# Nanobody mutations against a bacterial iron-only hydrogenase system regulator

Target, the iron-only hydrogenase system regulator: MAQRCVIGILITNRVENAAQIQSVFTECGCYIRTRLGLHEVTENICSPTGLIILEIFGDQNTCDEVEGKLKQIKGLQVQKMVFEV

Starting nanobody, numbered sequentially along the chain: QVQLVESGGGLVQAGGSLRLSCGASGTSESIPVMGWYRQASGKQRELVASIRDDGITNYADSVKGRFTISRDNAKNTVYLQMNSLKPEDTAVYYCKAIAERDYVYYGYWGQGTQVTVSS

Computed backbone of the complex, before any changes:
């Protein structure tokens, strides 16, 4: 199915999840067209909470694969937005 | 509309090498990503390696240092050089291409080619 896919990831504790999240990004790196990281700016910049937005190079199968890997990581909220044009 | 044709599979002794090829035909669409997946009997299909048209590559940990992905953008052809093959590499290898048209992506799969590594 032809589509455009955006995945949103809300992270409630970046310190605990960092290695698992990075592993998914490394494994799926060719399929990630755009990665935008948002977090609250503080003096320490060590906020445990963050929002990541991914734009995916891929069809439904690819988007489902990336989403599925992310959903296996405890403590993430993962949502996707799919446009069929 | 894109057709993917794999070649280069076969039977090889452990420690040997094979080179897989996959050509995309039937379109003038942009193909930003090409790659290889494999599926061993009784297992889920897994990503082996992928390559973008700008040269960025990714590899599964199980094949790093042994397999090399490359592509010829002019021919829309992707290659997988598989060295130091192990019996665990035995699988059907599938080519995948992600094409882009009008800001949407289309996924295409090849028919698969069998790779068998004997001990």
């Amino acid at each position: 199915m032809a589509q455009r896919c955006v995945i949103g990831i809300l992270i409630t504790n970046r310190v605990e999840n960092a290695a698992q999240i990075q592993s998914v990004f490394t494994e799926c790196g060719c399929y990630i067209r755009t990665r935008l990281g948002l977090h609250e700016v503080t003096e320490n910049i060590c906020s445990p909470t963050g929002l990541i937005i991914l734009e995916i190079f891929g069809d439904q199968n690819t988007c489902d694969e990336v989403e599925g890997k992310l959903k296996q990581i405890k403590g993430l909220q993962v949502q996707k937005m799919v446009f069929e044009v | 509309q894109v057709q993917l044709v794999e070649s280069g599979g076969g039977l090889v002794q452990a420690g040997g090498s094979l080179r897989l090829s996959c050509g995309a035909s039937g379109t003038s669409e942009s193909i930003p990503v090409m790659g290889w997946y494999r599926q061993a009997s009784g297992k889920q299909r897994e990503l082996v390696a992928s390559i973008r048209d700008d040269g960025i590559t990714n590899y599964a940990d199980s094949v790093k240092g042994r397999f090399t992905i490359s592509r010829d953008n002019a021919k829309n052809t992707v290659y997988l050089q598989m060295n130091s093959l192990k019996p665990e590499d035995t699988a059907v290898y599938y080519c995948k291409a992600i094409a882009e048209r009008d800001y949407v992506y289309y996924g295409y799969w090849g028919q698969g080619t069998q790779v068998t590594v004997s001990s």

All structures and binding changes described here are computed predictions, not laboratory measurements.

## Trial 1: serine in place of Ile51, glycine in place of Asn58

Predicted binding improves with these CDR2 mutations. Asn58 lies against target Gly29 and Cys30 and hydrogen-bonds to the backbone of Thr26 and Cys30, whereas glycine only skims this helical patch. Position 51 stays marginal. Nanobody Tyr37 and Ser50 gain packing on target Glu65 and Tyr31, respectively, so less bulk may allow closer seating. This variant becomes the reference, the design on which further mutations are made.

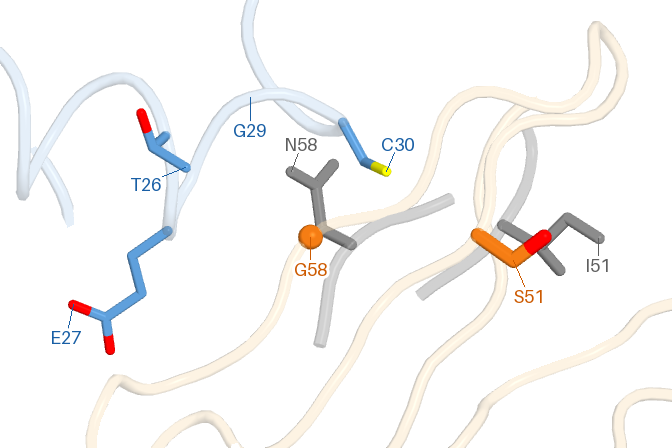
Ser51 and Gly58 near target Thr26, Glu27, Gly29 and Cys30, with old side chains gray, new ones orange and target residues blue. The close-ups each come from a single predicted structure, whose polar contacts are dashed; the text goes by what most predictions agree on, which may be fewer bonds.

## Trial 2: isoleucine in place of Arg52, histidine in place of Gly107

The modelled interaction is far weaker than the reference's, with no reliable pose. Arg52 rests on target Cys30 and Phe57 and hydrogen-bonds to the Ile32 backbone, which isoleucine's side chain cannot do. In CDR3, histidine adds bulk where Gly107 grazes target Asp59. Either could be responsible.

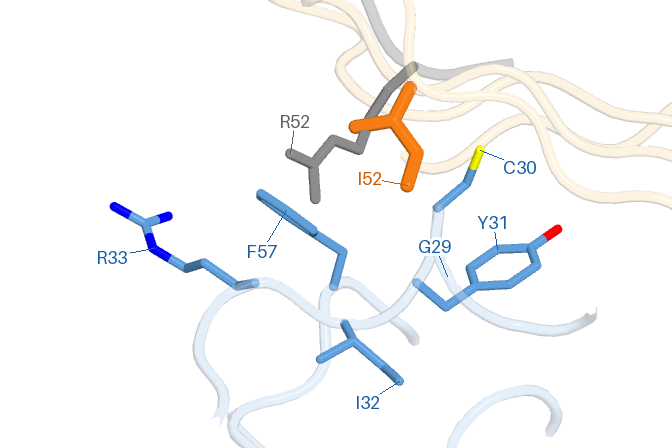
Ile52 overlaid on the reference pose, near target Cys30, Ile32 and Phe57.

## Trial 3: methionine in place of Gly58, asparagine in place of Gly107

These mutations likely disfavor complex formation strongly, and no dependable pose emerges. Both glycines sit at the edge of contact, Gly58 by target Thr26, Glu27 and Cys30, and Gly107 by target Asp59. One or both sites may have little room.

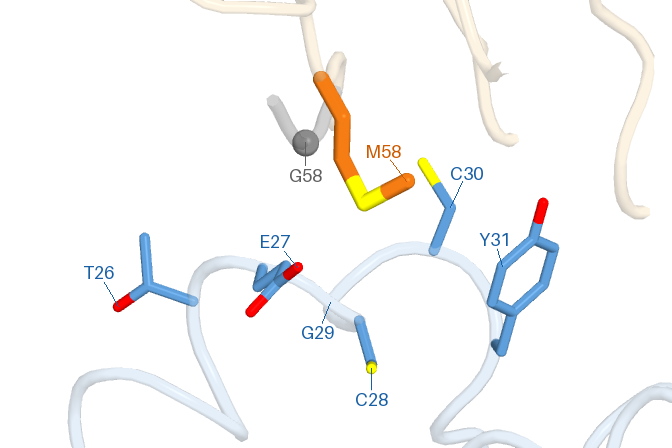
Met58 near target Thr26, Glu27 and Cys30.

## Trial 4: arginine in place of Ile56, glycine in place of Val104

Computed binding improves with this pair. Arg56 in CDR2 lies against target Cys30, which isoleucine only brushes. In CDR3, glycine gives up valine's packing on target Ala2, Gln3 and Val85. Arginine's reach or glycine's backbone freedom may outweigh that loss. The variant becomes the reference.

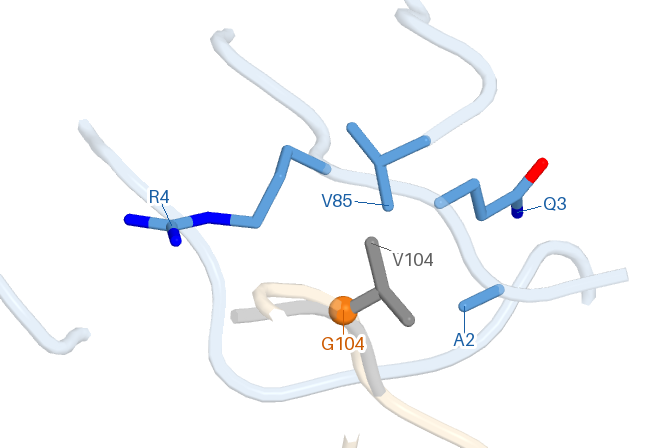
Gly104 near target Ala2, Gln3, Arg4 and Val85.

## Trial 5: asparagine in place of Val33, asparagine in place of Thr57, leucine in place of Tyr105

The predicted interaction loses much of its strength, and the pose becomes uncertain. Val33 in CDR1 meets target Cys30, Tyr31 and Phe57, a largely nonpolar patch that probably suits asparagine poorly. Leucine lacks the ring Tyr105 lays on target Arg4, Phe57 and Gly58. Thr57 is peripheral, but the effects cannot be separated.

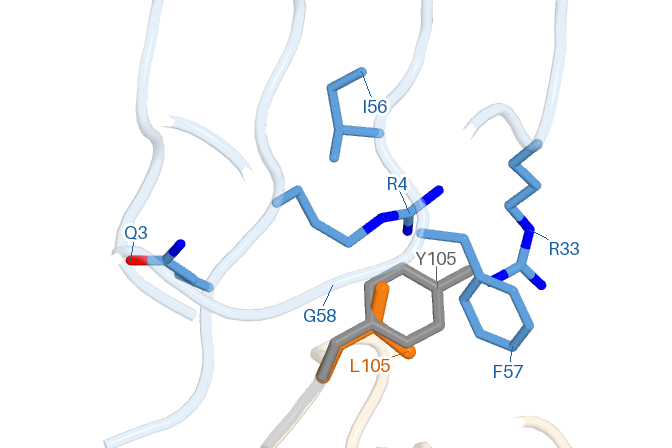
Leu105 near target Gln3, Arg4, Arg33, Phe57 and Gly58.

## Trial 6: arginine in place of Tyr105, glycine in place of Tyr106

This pair likely disfavors complex formation. Arg105 loses tyrosine's packing, its hydrogen bond to target Arg33 and its backbone pairing with target Gln3, plausibly because a cation fits badly beside target Arg4 and Arg33. Gly106 gives up the contact with target Met1 and Ala2.

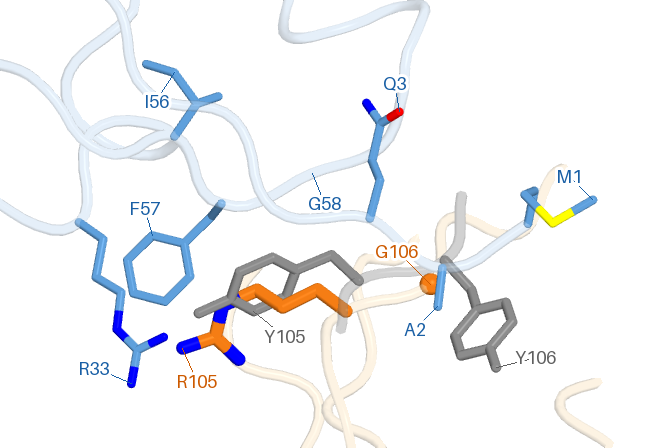
Arg105 and Gly106 near target Met1, Ala2, Gln3, Arg33 and Phe57.

## Trial 7: phenylalanine in place of Arg56, valine in place of Tyr59

Predicted binding holds about level with these mutations. Phe56 keeps the contact with target Cys30 and extends to Gly29, suggesting that position 56 need not be charged. Position 59 remains marginal. Nanobody Tyr37 and Asp61 gain hydrogen bonds to target Tyr31 and Ser23, respectively, without net benefit, and the reference stands.

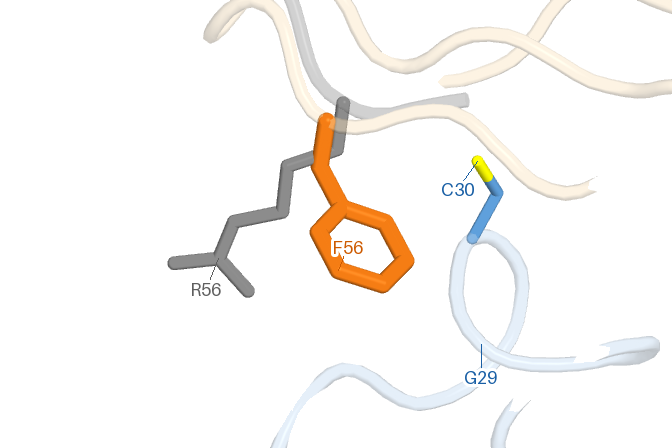
Phe56 near target Gly29 and Cys30.

## Trial 8: tyrosine in place of Val33, tyrosine in place of Gly107

The computed interaction falls far below the reference's, with no credible placement of the nanobody. A large ring may overfill valine's space against target Cys30, Tyr31 and Phe57, or crowd target Asp59 from position 107.

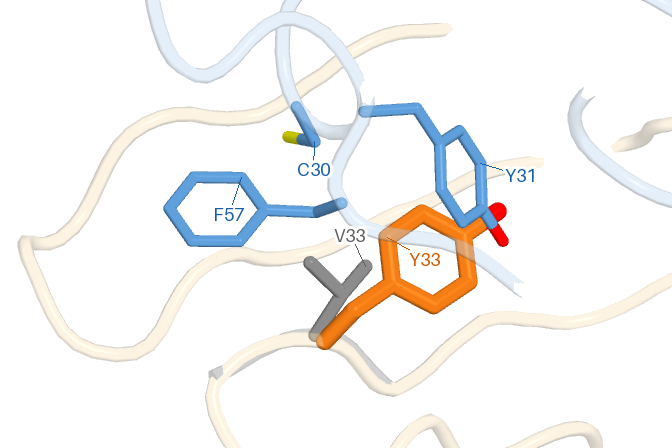
Tyr33 overlaid on the reference pose, near target Cys30, Tyr31 and Phe57.

## Trial 9: threonine in place of Ser50, tyrosine in place of Arg52

These CDR2 mutations likely disfavor complex formation strongly, leaving the pose unresolved. Threonine adds a branch where Ser50 already meets target Cys30 and Tyr31. A rigid tyrosine may be unable to follow arginine's path to the target Ile32 backbone.

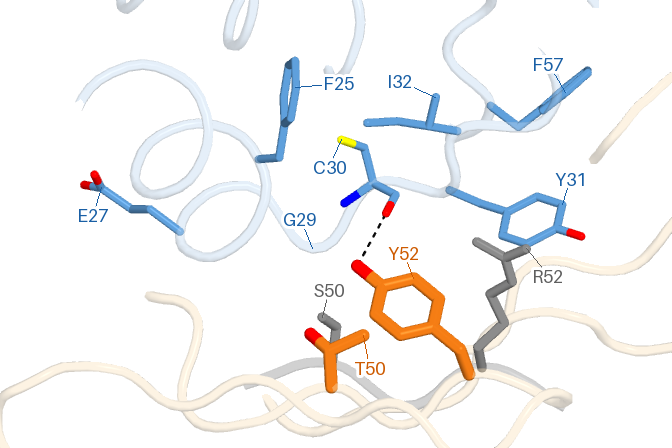
Thr50 and Tyr52 near target Cys30, Tyr31, Ile32 and Phe57.

## Trial 10: valine in place of Arg52, histidine in place of Tyr106

Modelled binding worsens with this pair. The shorter Val52 keeps target Cys30 but loses Phe57 and the Ile32 backbone bond, while His106 keeps target Ala2 but loses Met1. Nanobody Arg56 takes over the Ile32 bond, evidently without compensating, and packing by Val33 and Ser50 thins.

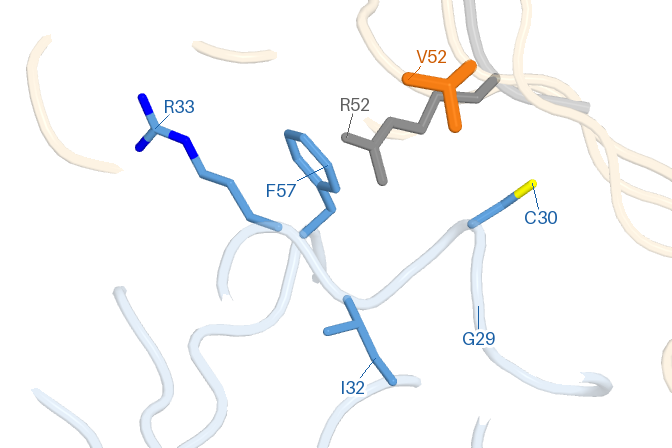
Val52 near target Cys30, Ile32 and Phe57.

## Trial 11: threonine in place of Val33, valine in place of Ser50

The variant's predicted interaction is weaker than the reference's. Thr33 is shaped like valine but more polar, and loses target Phe57. Val50 keeps serine's partners, yet nanobody Leu47 and Ile98 no longer rest on target Tyr31. The nonpolar cluster appears sensitive to even modest changes.

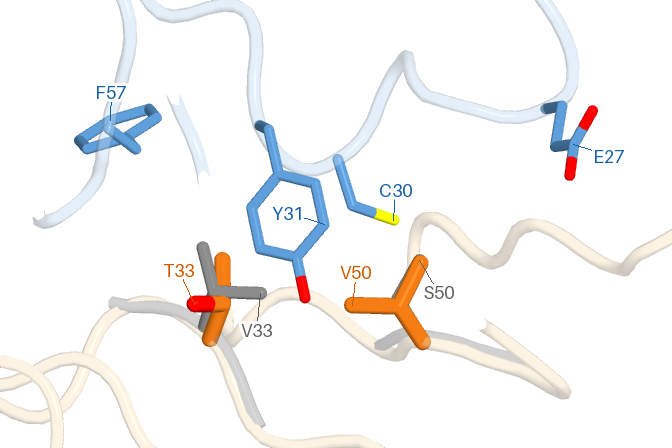
Thr33 and Val50 near target Cys30, Tyr31 and Phe57.

## Trial 12: leucine in place of Gly58, asparagine in place of Asp102, valine in place of Tyr106

Together these likely disfavor complex formation. Leu58 presses on target Glu27, a poor partner for a hydrocarbon, and Val106 loses target Met1. Asn102, like aspartate, only grazes target Val85. Nanobody Tyr37 exchanges target Glu65 for Tyr31, and Leu47 leaves that ring, possibly because bulk at 58 shifts the fit.

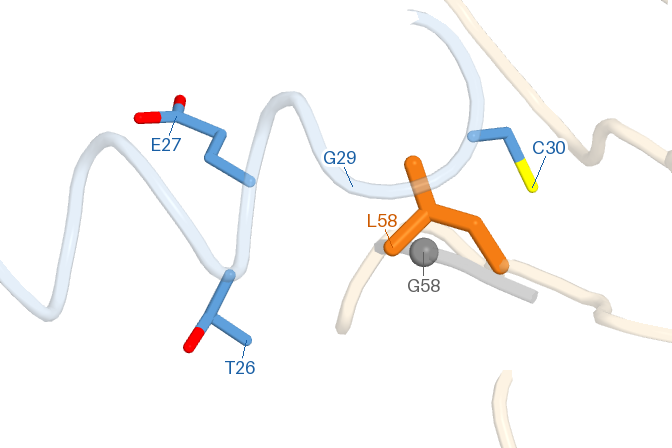
Leu58 near target Thr26, Glu27, Gly29 and Cys30.

## Trial 13: proline in place of Ser51, histidine in place of Tyr106

Predicted binding worsens sharply with these mutations, and no trustworthy pose remains. Ser51 hardly meets target Cys30, but proline could distort the backbone between nanobody Ser50 and Arg52. It is the likelier cause, since His106 is compatible with a defined pose in trial 10.

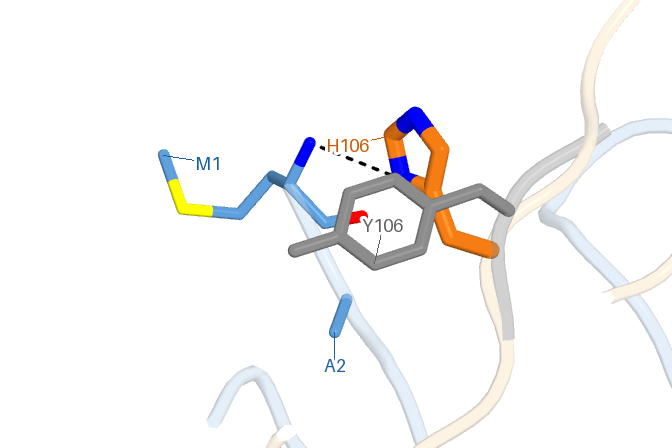
His106 near target Met1 and Ala2.

## Trial 14: tyrosine in place of Gly104, aspartate in place of Tyr106

The modelled interaction is much weaker than the reference's, and its geometry is uncertain. Tyrosine may not fit where Gly104 runs past target Ala2, Gln3, Arg4 and Val85. Aspartate removes the ring resting on target Met1 and Ala2. This trial alone cannot distinguish the two.

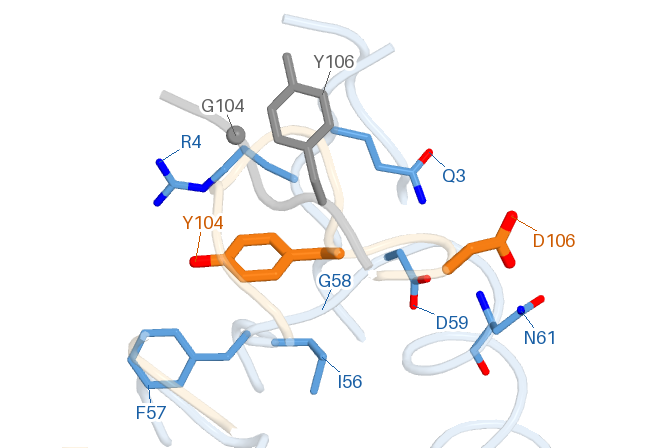
Tyr104 and Asp106 overlaid on the reference pose, near target Gln3, Arg4, Phe57 and Asp59.

## Trial 15: leucine in place of Arg52, phenylalanine in place of Tyr105

These mutations likely disfavor complex formation. Both preserve packing but remove hydrogen bonds, at position 52 to the target Ile32 backbone and at position 105 to target Arg33. Phe105 still pairs with the target Gln3 backbone. One or both of the lost bonds may matter.

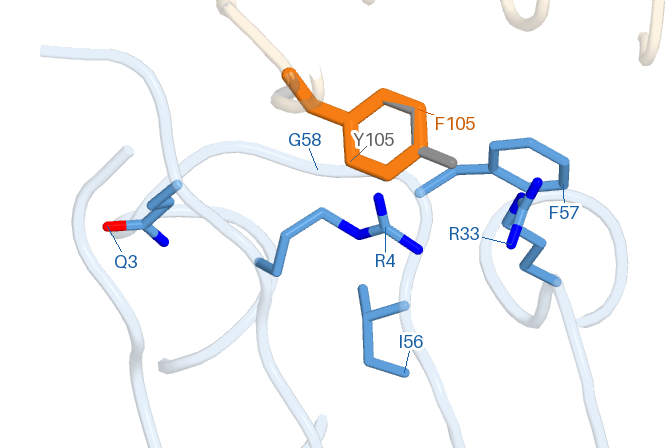
Phe105 near target Gln3, Arg4, Arg33, Phe57 and Gly58.

## Trial 16: asparagine in place of Asp102, aspartate in place of Tyr106

Computed binding improves with this CDR3 pair. Asn102 stays marginal to target Val85, Asp106 keeps target Ala2 but loses Met1, and nanobody Tyr105 gains packing on target Arg33. These small shifts do not clearly explain the gain. The tolerance of Asp106 does point to Tyr104 as the liability in trial 14. This variant becomes the reference.

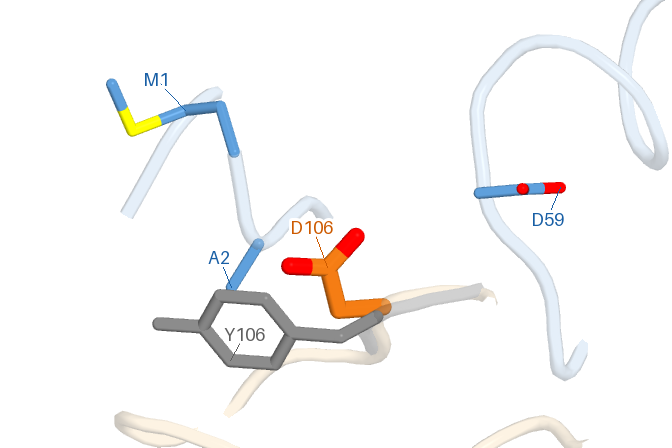
Asp106 near target Met1, Ala2 and Asp59.

## Trial 17: lysine in place of Arg101, aspartate in place of Tyr103, tryptophan in place of Tyr105

The predicted interaction gains strength over the reference. Lys101 settles on target Ala2, and nanobody Asn102 on target Val85. Asp103 keeps the backbone hydrogen bond to target Arg4, whose charge it may complement. Trp105 still pairs with the target Gln3 backbone and covers Arg33, Phe57 and Gly58, though the Arg33 hydrogen bond and Arg4 packing go. Its broad ring may compensate, but no mutation is isolated. All three enter the reference.

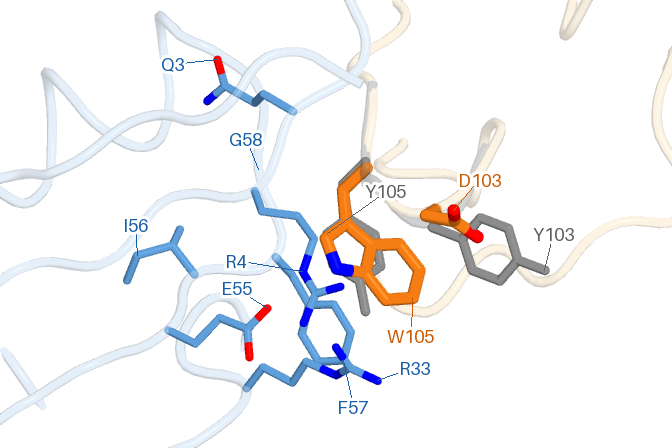
Asp103 and Trp105 near target Gln3, Arg4, Arg33, Phe57 and Gly58.

## Trial 18: leucine in place of Pro32, glycine in place of Val33

These CDR1 mutations likely disfavor complex formation strongly. Leu32 keeps proline's contact with target Phe57, but Gly33 has no side chain to meet target Cys30, Tyr31 and Phe57. Nanobody Ser50 and Ile98 also lose target Tyr31, suggesting that the vacancy loosens the surrounding cluster.

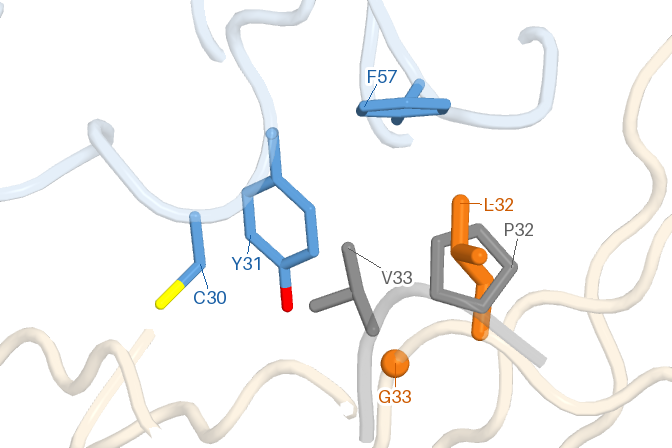
Leu32 and Gly33 near target Cys30, Tyr31 and Phe57.

## Final design and target preferences

The best design is the trial 17 variant, which also carries the mutations of trials 1, 4 and 16. Its predicted binding is far better than the starting nanobody's, and its interface is modelled with moderate confidence.

Final sequence: QVQLVESGGGLVQAGGSLRLSCGASGTSESIPVMGWYRQASGKQRELVASSRDDGRTGYADSVKGRFTISRDNAKNTVYLQMNSLKPEDTAVYYCKAIAEKNDGWDGYWGQGTQVTVSS

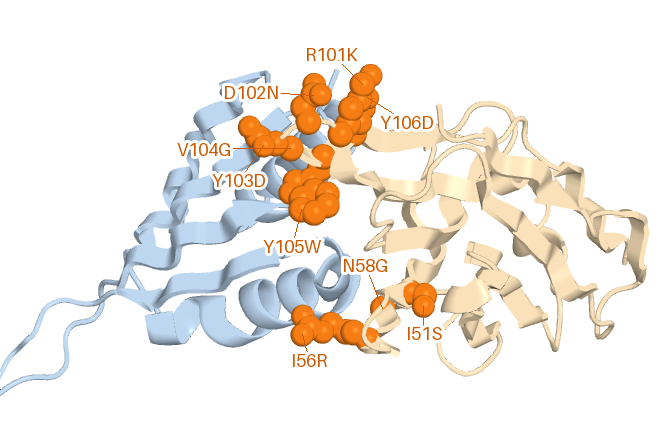
The final complex, with the target pale blue, the nanobody pale orange and mutated side chains as orange spheres.

The predictions favor close packing on target Cys30, Tyr31 and Phe57, supplied by nanobody Pro32, Val33, Leu47, Ser50, Arg52 and Ile98. Compact, nonpolar valine suits position 33, and arginine at 52 combines packing with a bond to the target Ile32 backbone. Position 56 accepts arginine or phenylalanine. Nanobody Lys96 forms a salt bridge with target Asp59 and a hydrogen bond to Thr62, and Tyr37 bonds to target Glu65, though neither is varied here.

In CDR3, the predictions favor backbone bonds to target Gln3 and Arg4, with tyrosine or tryptophan at 105 over target Arg33, Phe57 and Gly58. Position 106 can dispense with a ring, although Asp106 lies near the like charge of target Asp59.

The models caution against bulk at nanobody positions 58, 104 and 107, proline at 51, branching at 50, nonaromatic residues at 105 and replacement of Val33 or Arg52. Each caution is inferred from mutations made in combination.